# Design review of a minibinder against a LysR family regulator

The binder covered a largely hydrophobic surface on a LysR family transcriptional regulator from Enterobacterales. The site ran along a helix near the end of the target sequence, continued into the loop after it, and took in a patch near the N-terminus.

Target sequence: MISGFKKIDAFVAVVESGSFEGASIRLNVTASAVSLRVRSLEIELGFKLITRKRPCELTAAGASIYRHALQLQEIKTNMQKALAPFLVTPDKGA

Starting binder, 65 residues: SPADRFSPAERAAARRSFDELARRLRRKGYRVRRPPEAFEALLEVLGAVPGVDPARMIRWLADNQ

Predicted complex (target, then binder):
Amino acid sequence: MISGFKKIDAFVAVVESGSFEGASIRLNVTASAVSLRVRSLEIELGFKLITRKRPCELTAAGASIYRHALQLQEIKTNMQKALAPFLVTPDKGA
Amino acid sequence: SPADRFSPAERAAARRSFDELARRLRRKGYRVRRPPEAFEALLEVLGAVPGVDPARMIRWLADNQ
């Protein structure tokens, strides 16, 4: 099982922004950090997710992982929604 | 109940992640009321999704607070 969700977030950011630089801006980290996180994810999974020959493209495995990554992010959103009724926020009525 | 698929060991690990989530929220000025019900609500969401590790998912949520 994947141990670091920062790696998932980095992968999704690269796919959606189309570049490591765009992902680095979105995540507010360096492009080198994004690249390291994506490579670490590939090592954990045992296969390549993104080609390096041209502009970044998904491998077939990368497309499958991307669908799963989006499902994981949706679960995070659903957890936030489920937790929301239980949160007591700071007084905002001042 | 979707939460019923989690073993006692999985629930114990997930509870530790939930306690960390609650601590991070408190540092930001938010309190989790009715913590046992809040925890079960998270497990219901996670139990509906096959194959997820609830401790890791709740920690991911905590890291985003």

All structures and binding outcomes described here were computed, and none was measured.

In the starting model, the binder's loop residues Arg31 and Arg33 made backbone-to-backbone hydrogen bonds with target Val88 and Phe86, respectively. Binder helix 2 lay against target Asn78, Met79 and Phe86, while helix 3 spanned target Phe5 and the helical face from Leu72 to Gln80. Each variant was built on and compared with the current lead, the best design up to that point.

## Arg33Phe/Glu37Leu/Gly51Val/Asn64His

The Arg33Phe/Glu37Leu/Gly51Val/Asn64His variant was expected to be a much weaker binder than the starting design. Binder Arg33 had rested against target Phe86 and Val88, and Glu37 against the same Phe86, while the other swapped residues contributed little direct contact. The variant could not be placed reliably on the target, so neither its new contacts nor the swap responsible could be identified.

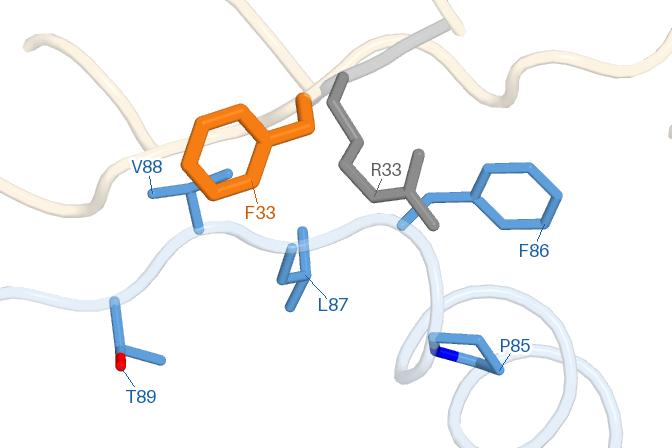
Arg33Phe is overlaid on the earlier pose near target Phe86 and Val88, with the old side chain gray, the new one orange and target residues blue. Here and below, any dashes link polar atoms that lie close in one sampled model; the description keeps to bonds found in a majority of the models.

## Tyr30Phe/Glu37Asp/Ala38Pro/Val45Met

Tyr30Phe/Glu37Asp/Ala38Pro/Val45Met brought a large predicted loss. Binder Tyr30 had touched target Thr89 and Pro90, and the other swaps fell in helix 2, facing target Phe86 and Asn78. No dependable binding mode emerged. Proline may have disturbed the backbone at position 38, or the longer methionine may have crowded the target helix, but neither was tested alone.

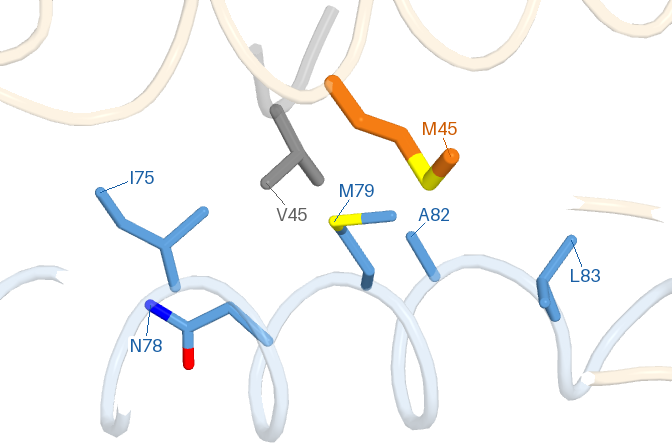
Val45Met is shown beside target Asn78, Met79 and Ala82.

## Tyr30Ser/Arg31Met/Glu37Lys/Leu61Lys

In silico, Tyr30Ser/Arg31Met/Glu37Lys/Leu61Lys fell far short of the current lead, and its position on the target was uncertain. Binder Leu61 had sat against target Met79 and Gln80, and burying a lysine charge beside methionine would plausibly be costly. The accompanying swaps altered residues facing target Phe86 and the following loop, so they could also have contributed.

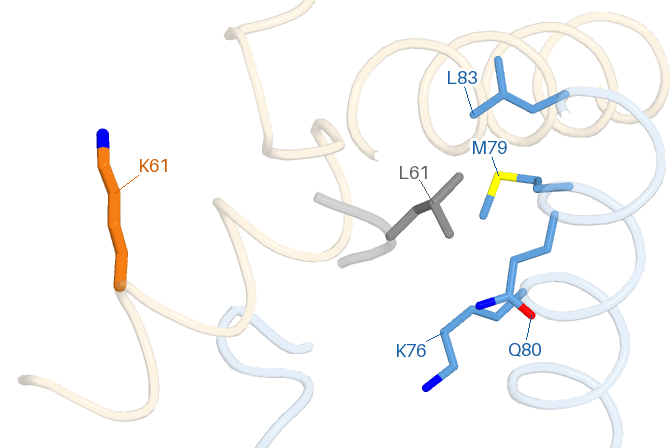
Leu61Lys is superimposed on the earlier pose by target Met79 and Gln80.

## Ala41Pro

Ala41Pro left predicted binding essentially unchanged. Proline kept the alanine's contact with target Phe86, although binder Arg34 lost its own contact with that ring. This helix 2 position apparently had room for another small nonpolar residue, even one that often strains helices. With no advantage, the swap was not kept.

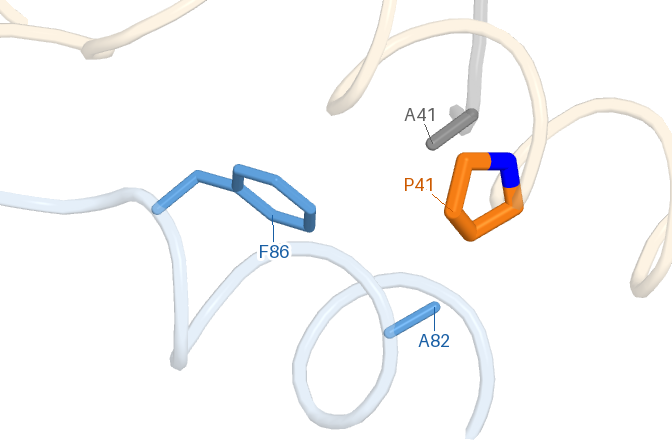
Ala41Pro appears next to target Ala82 and Phe86.

## Arg31Lys/Leu42Lys/Gly51Ala/Arg56Asp

A large predicted loss followed Arg31Lys/Leu42Lys/Gly51Ala/Arg56Asp, and the modelled complex was too uncertain to interpret. Binder Leu42 had contacted target Met79, so the new lysine again put charge where a hydrophobic side chain had met that methionine. This was a plausible cause, though inseparable from the loop swaps and the charge reversal at binder position 56.

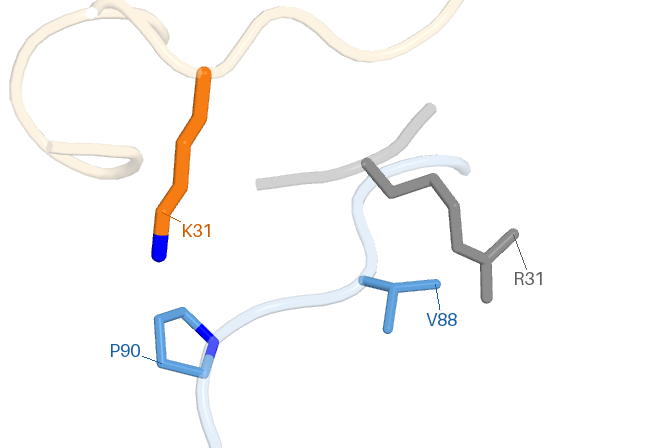
Arg31Lys is laid onto the earlier pose near target Val88 and Pro90.

## Leu21Gln/Ala38Val/Leu46Met/Met57Phe

Leu21Gln/Ala38Val/Leu46Met/Met57Phe underperformed badly in silico and yielded no trustworthy complex. Binder Met57 had nestled among target Phe5, Leu72, Ile75 and Met79, with binder Leu46 also meeting Met79. A rigid ring may have fitted that space less well than flexible methionine. Polar glutamine at position 21 could also have unsettled the binder's own packing.

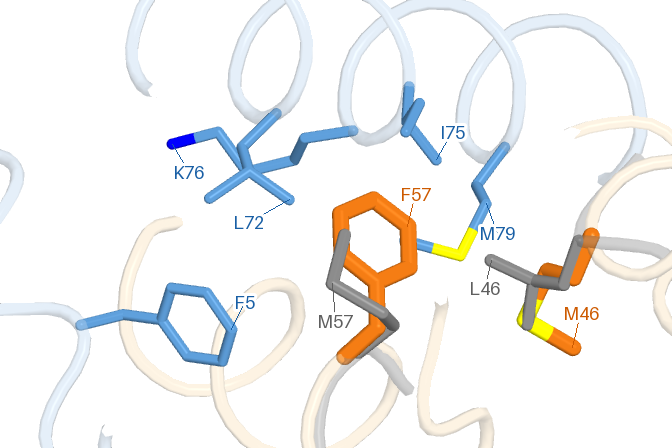
Met57Phe and Leu46Met are overlaid on the earlier pose among target Phe5, Leu72, Ile75 and Met79.

## Arg31Leu/Arg34Leu/Ala38Thr/Arg56Asn

With Arg31Leu/Arg34Leu/Ala38Thr/Arg56Asn, the design was expected to bind far more weakly. Binder Arg31 had lain against target Val88, and binder Arg34 and Ala38 against target Phe86. Leucines might seem suited to such nonpolar partners, but arginine also offers a long aliphatic stem for packing. Without a reliable placement, the contacts could not explain the loss.

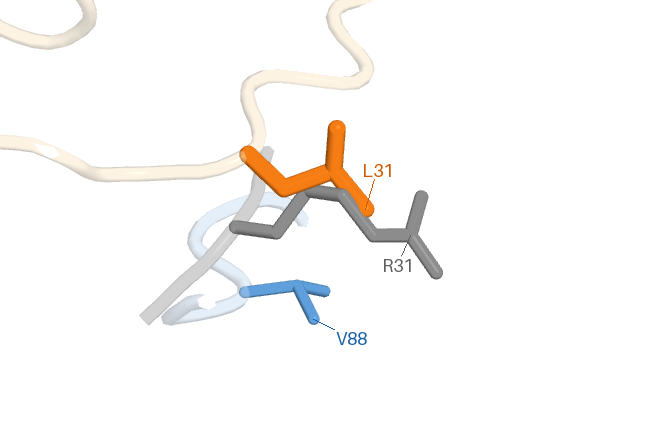
Arg31Leu is drawn with target Val88.

## Leu61Phe

Leu61Phe produced a large predicted gain and became the current lead. The phenylalanine kept the leucine's contacts with target Met79 and Gln80 and also reached target Phe5. Nearby, binder Trp60 gained packing against target Ile2 and a hydrogen bond to the backbone of target Ser3, while binder Met57 let go of target Leu72.

Because this swap came alone, it could take the credit. The larger ring probably helped helix 3 bridge the target's helical face and N-terminal patch.

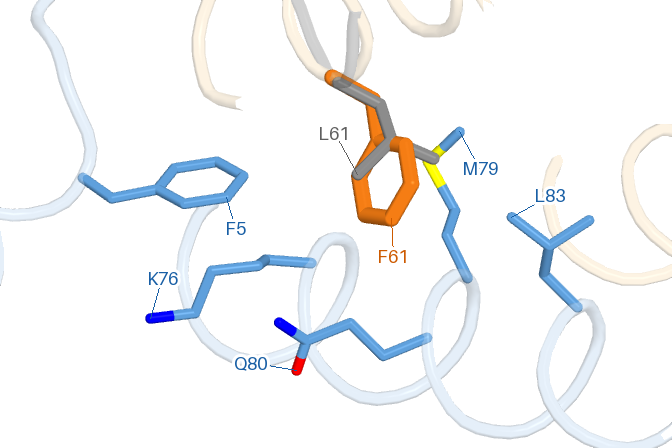
Leu61Phe is shown among target Phe5, Met79 and Gln80, with the old binder laid onto the new pose.

## Arg34Met/Glu37Asp/Trp60Phe/Asn64Tyr

Arg34Met/Glu37Asp/Trp60Phe/Asn64Tyr underperformed the new lead in silico. Binder positions 34 and 37 still met target Phe86. The smaller Phe60, however, retained only target Phe5, giving up Ile2, Leu72, Lys76 and the hydrogen bond to Ser3. Binder Tyr64 spread across target Ser3, Phe5, Lys6 and Lys76, which may not have been enough to replace the indole's broad coverage.

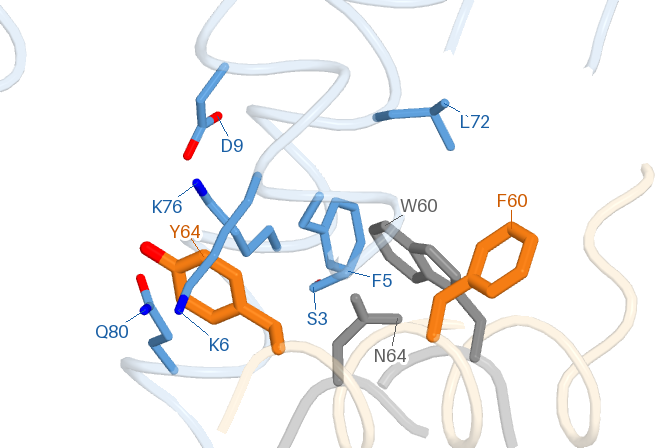
Trp60Phe and Asn64Tyr appear with target Ser3, Phe5, Lys6, Leu72 and Lys76.

## Asn64Asp

Asn64Asp performed about level with the current lead in silico and was not carried forward. The asparagine had touched target Gly4 and Phe5 and hydrogen-bonded to the Phe5 backbone. Aspartate stayed against Phe5, hydrogen-bonded to target Ser3 and formed a salt bridge with target Lys6. The cost of desolvating the charges, or the packing shifts elsewhere, may have cancelled any benefit.

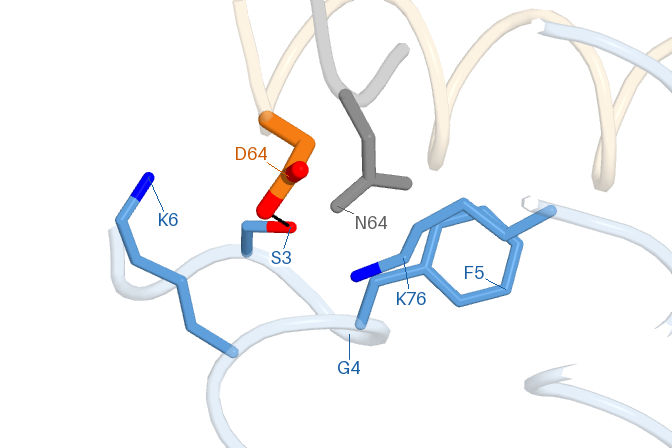
Asn64Asp is shown beside target Ser3, Phe5 and Lys6.

## Leu25Val/Arg56Ile/Phe61Val/Gln65Tyr

Leu25Val/Arg56Ile/Phe61Val/Gln65Tyr was expected to be a much weaker binder. The short Val61 held target Met79 but no longer reached Phe5 or Gln80, and binder Trp60 lost its links to target Ile2 and Ser3. New contacts, including binder Ile56 with target Phe5, did not rescue the variant. Valine's small size and poor helix propensity made position 61 a reasonable suspect among the four.

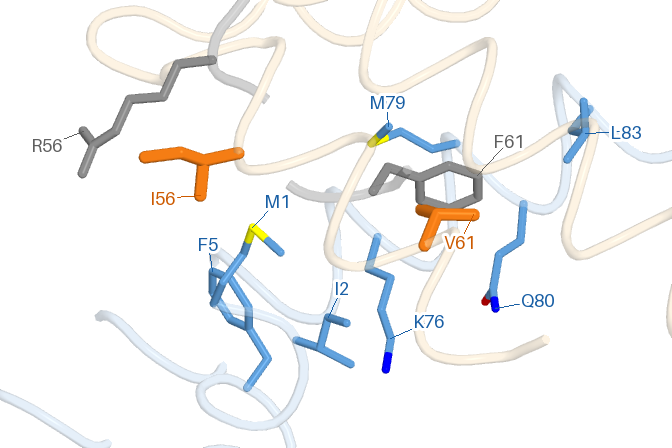
Phe61Val and Arg56Ile are drawn with target Ile2, Phe5, Met79 and Gln80.

## Phe61Arg

On its own, Phe61Arg caused a large predicted loss. Arginine touched target Met79 but not Phe5 or Gln80, and binder Trp60 came away from target Lys76. Length was evidently no substitute for hydrophobic bulk, and the charged tip was probably ill suited to this mostly nonpolar spot. That reading also fitted the earlier variant containing Leu61Lys.

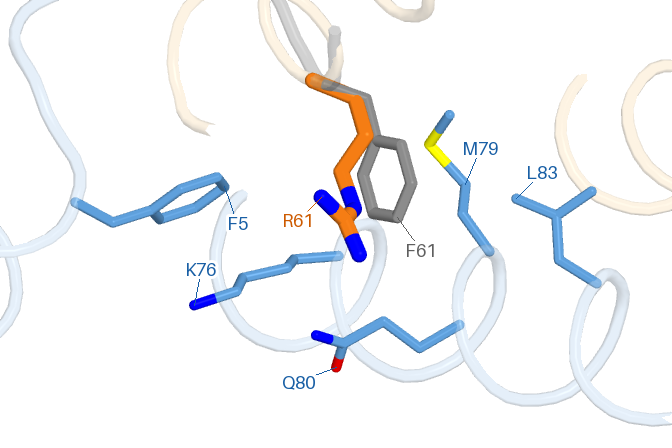
Phe61Arg is shown among target Phe5, Lys76, Met79 and Gln80.

## Arg34Trp

Arg34Trp underperformed by a wide margin in silico. Where arginine had touched only target Phe86, tryptophan also reached Leu83 and Leu87 and hydrogen-bonded to the Phe86 backbone. Yet its binder neighbour Arg33 lost both its packing against target Phe86 and its hydrogen bonds to the backbones of Pro85 and Phe86. The bulky indole seemed to win its contacts by displacing a more valuable loop arrangement.

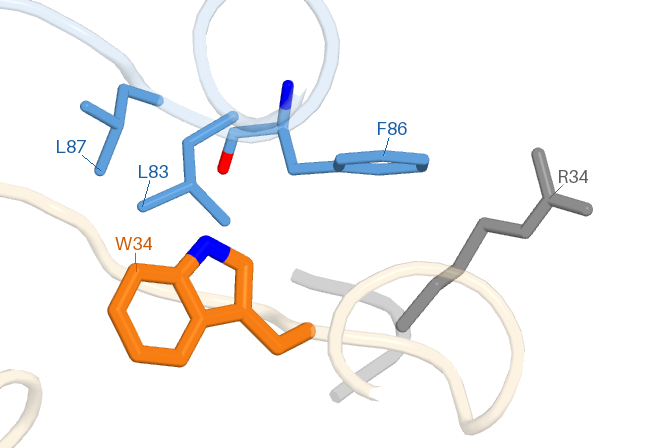
Arg34Trp appears alongside target Leu83, Phe86 and Leu87.

## Leu21Ile/Leu25Gln/Ala41Arg/Met57Lys

Predicted binding dropped sharply with Leu21Ile/Leu25Gln/Ala41Arg/Met57Lys, and no convincing complex was obtained. In the current lead, binder Met57 had contacted target Ile2 and Ile75, neither of which has a side chain able to satisfy a lysine charge. Arginine near target Ala82 and Phe86, or altered packing of binder helix 1, offered other possible explanations.

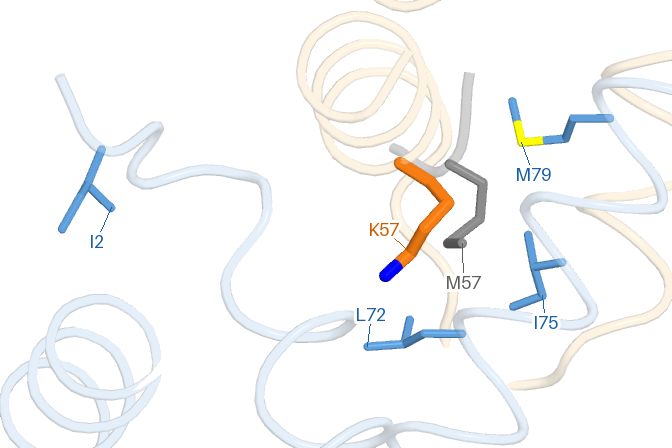
Met57Lys is drawn among target Ile2, Leu72, Ile75 and Met79.

## Lys28Glu/Arg33Met/Arg56His/Met57Ser

Lys28Glu/Arg33Met/Arg56His/Met57Ser gave a large predicted loss. Binder Met33 preserved the backbone pairing with target Phe86 and touched Val88, but lacked arginine's packing on Phe86 and its hydrogen bond to Pro85. Binder Ser57 abandoned target Ile2 and Ile75 and only grazed Met79, while binder Trp60 lost target Ile2 and Ser3. Thinner contact at either end of the interface could have been responsible.

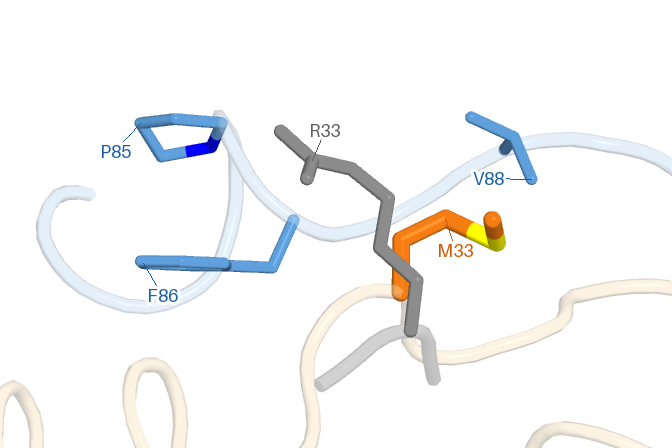
Arg33Met is shown with target Pro85, Phe86 and Val88.

## Arg27Trp/Lys28Leu/Arg34Thr/Leu46Trp

Much weaker binding was predicted for Arg27Trp/Lys28Leu/Arg34Thr/Leu46Trp, whose placement remained unresolved. Binder Leu46 had met target Met79, where a tryptophan may have been too large, and binder Arg34 had met target Phe86, which threonine might not reach. The helix 1 swaps removed charges from positions with little or no target contact.

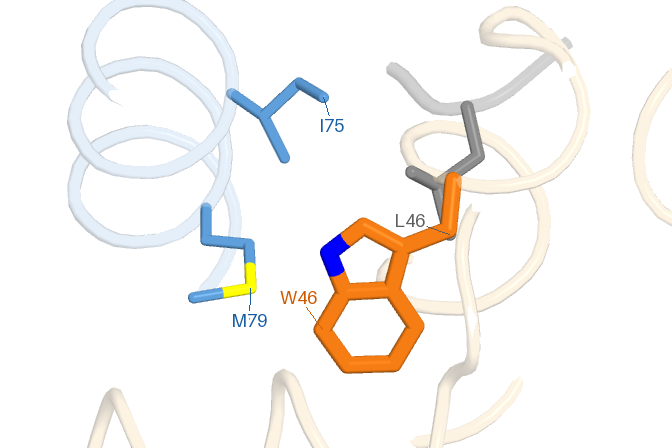
Leu46Trp appears beside target Ile75 and Met79.

## Gly29Arg/Tyr30Thr/Trp60Ile/Gln65Glu

Gly29Arg/Tyr30Thr/Trp60Ile/Gln65Glu was expected to be a weaker binder than the current lead. Binder Ile60 touched target Gly4 and Phe5 but lost Ile2, Leu72, Lys76 and the Ser3 hydrogen bond. Binder position 30 moved from target Thr89 and Pro90 to Leu87, and the other swapped residues stayed peripheral. The resemblance to the variant containing Trp60Phe suggested that tryptophan's breadth mattered, although neither variant isolated it.

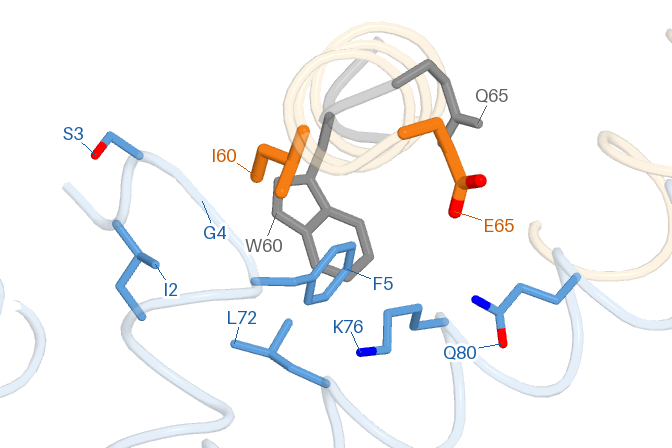
Trp60Ile and Gln65Glu are shown with target Gly4, Phe5, Leu72, Lys76 and Gln80.

## Tyr30Phe/Ala41Trp/Phe61Leu/Asn64Met

Tyr30Phe/Ala41Trp/Phe61Leu/Asn64Met outperformed the current lead in silico and replaced it. Binder Trp41 settled against target Ala82 and Phe86, which alanine had only brushed. Binder Met64 contacted target Phe5 and Lys76, and binder Met57 regained target Phe5, Leu72 and Met79. In exchange, binder Leu61 touched only target Met79, binder Phe30 merely skimmed the target loop, and binder Trp60 lost target Ile2, Lys76 and its bond to the Ser3 backbone.

The predicted gain came despite undoing Leu61Phe. The methionines may have covered target Phe5 well enough to make that ring dispensable while Trp41 added nonpolar packing, but no single swap could be credited.

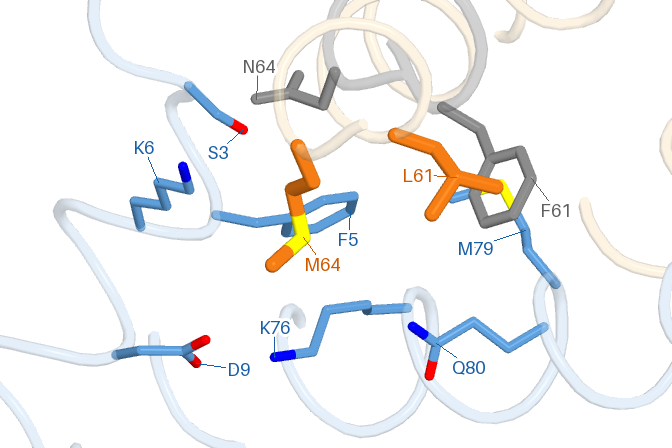
Phe61Leu and Asn64Met are drawn with target Phe5, Lys76, Met79 and Gln80.

## The design carrying Tyr30Phe/Ala41Trp/Asn64Met

This last variant was the best overall. With leucine restored at position 61, it differed from the start only by Tyr30Phe/Ala41Trp/Asn64Met. Its interface was modelled with confidence, and it was expected to be a much stronger binder than the starting design.

Final binder: SPADRFSPAERAAARRSFDELARRLRRKGFRVRRPPEAFEWLLEVLGAVPGVDPARMIRWLADMQ

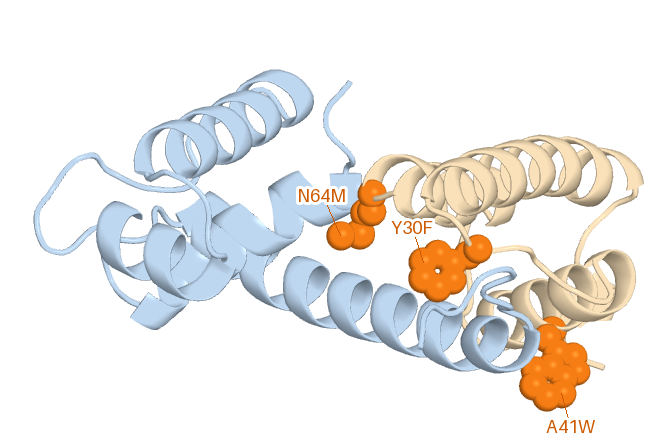
The whole final complex is shown with the target pale blue, the binder pale orange and the side chains changed by Tyr30Phe/Ala41Trp/Asn64Met as orange spheres.

## What the predictions favored

Around target Phe86 and Val88, the predictions favored a binder loop that paired its backbone with the target's through positions 31 and 33, with Arg33 also bonding to target Pro85. Binder Arg33, Arg34, Glu37, Ala38 and Trp41 surrounded target Phe86. A large aromatic was accommodated at binder position 41, whereas tryptophan at 34 disrupted the pairing and brought a large predicted loss.

Along the target helix, they favored medium-sized hydrophobic side chains, with binder Leu42, Leu46, Met57 and Leu61 gathered on target Met79, and binder Val45 and Val49 meeting target Asn78 and Ile75. At binder position 61, phenylalanine was much preferred in the starting background, leucine served in the final combination, and arginine was strongly disfavored. Lysine at 42, 57 or 61 and aromatics at 46 or 57 also looked worth avoiding, though that evidence came only from combined swaps.

At target Phe5, the predictions favored broad nonpolar cover from binder Trp60, supported by either Phe61 or methionines at 57 and 64. A nearby salt bridge brought no clear predicted gain. Overall, the favored designs kept hydrophobic cover over target Phe5, Met79 and Phe86 while leaving the loop's backbone hydrogen bonds in place.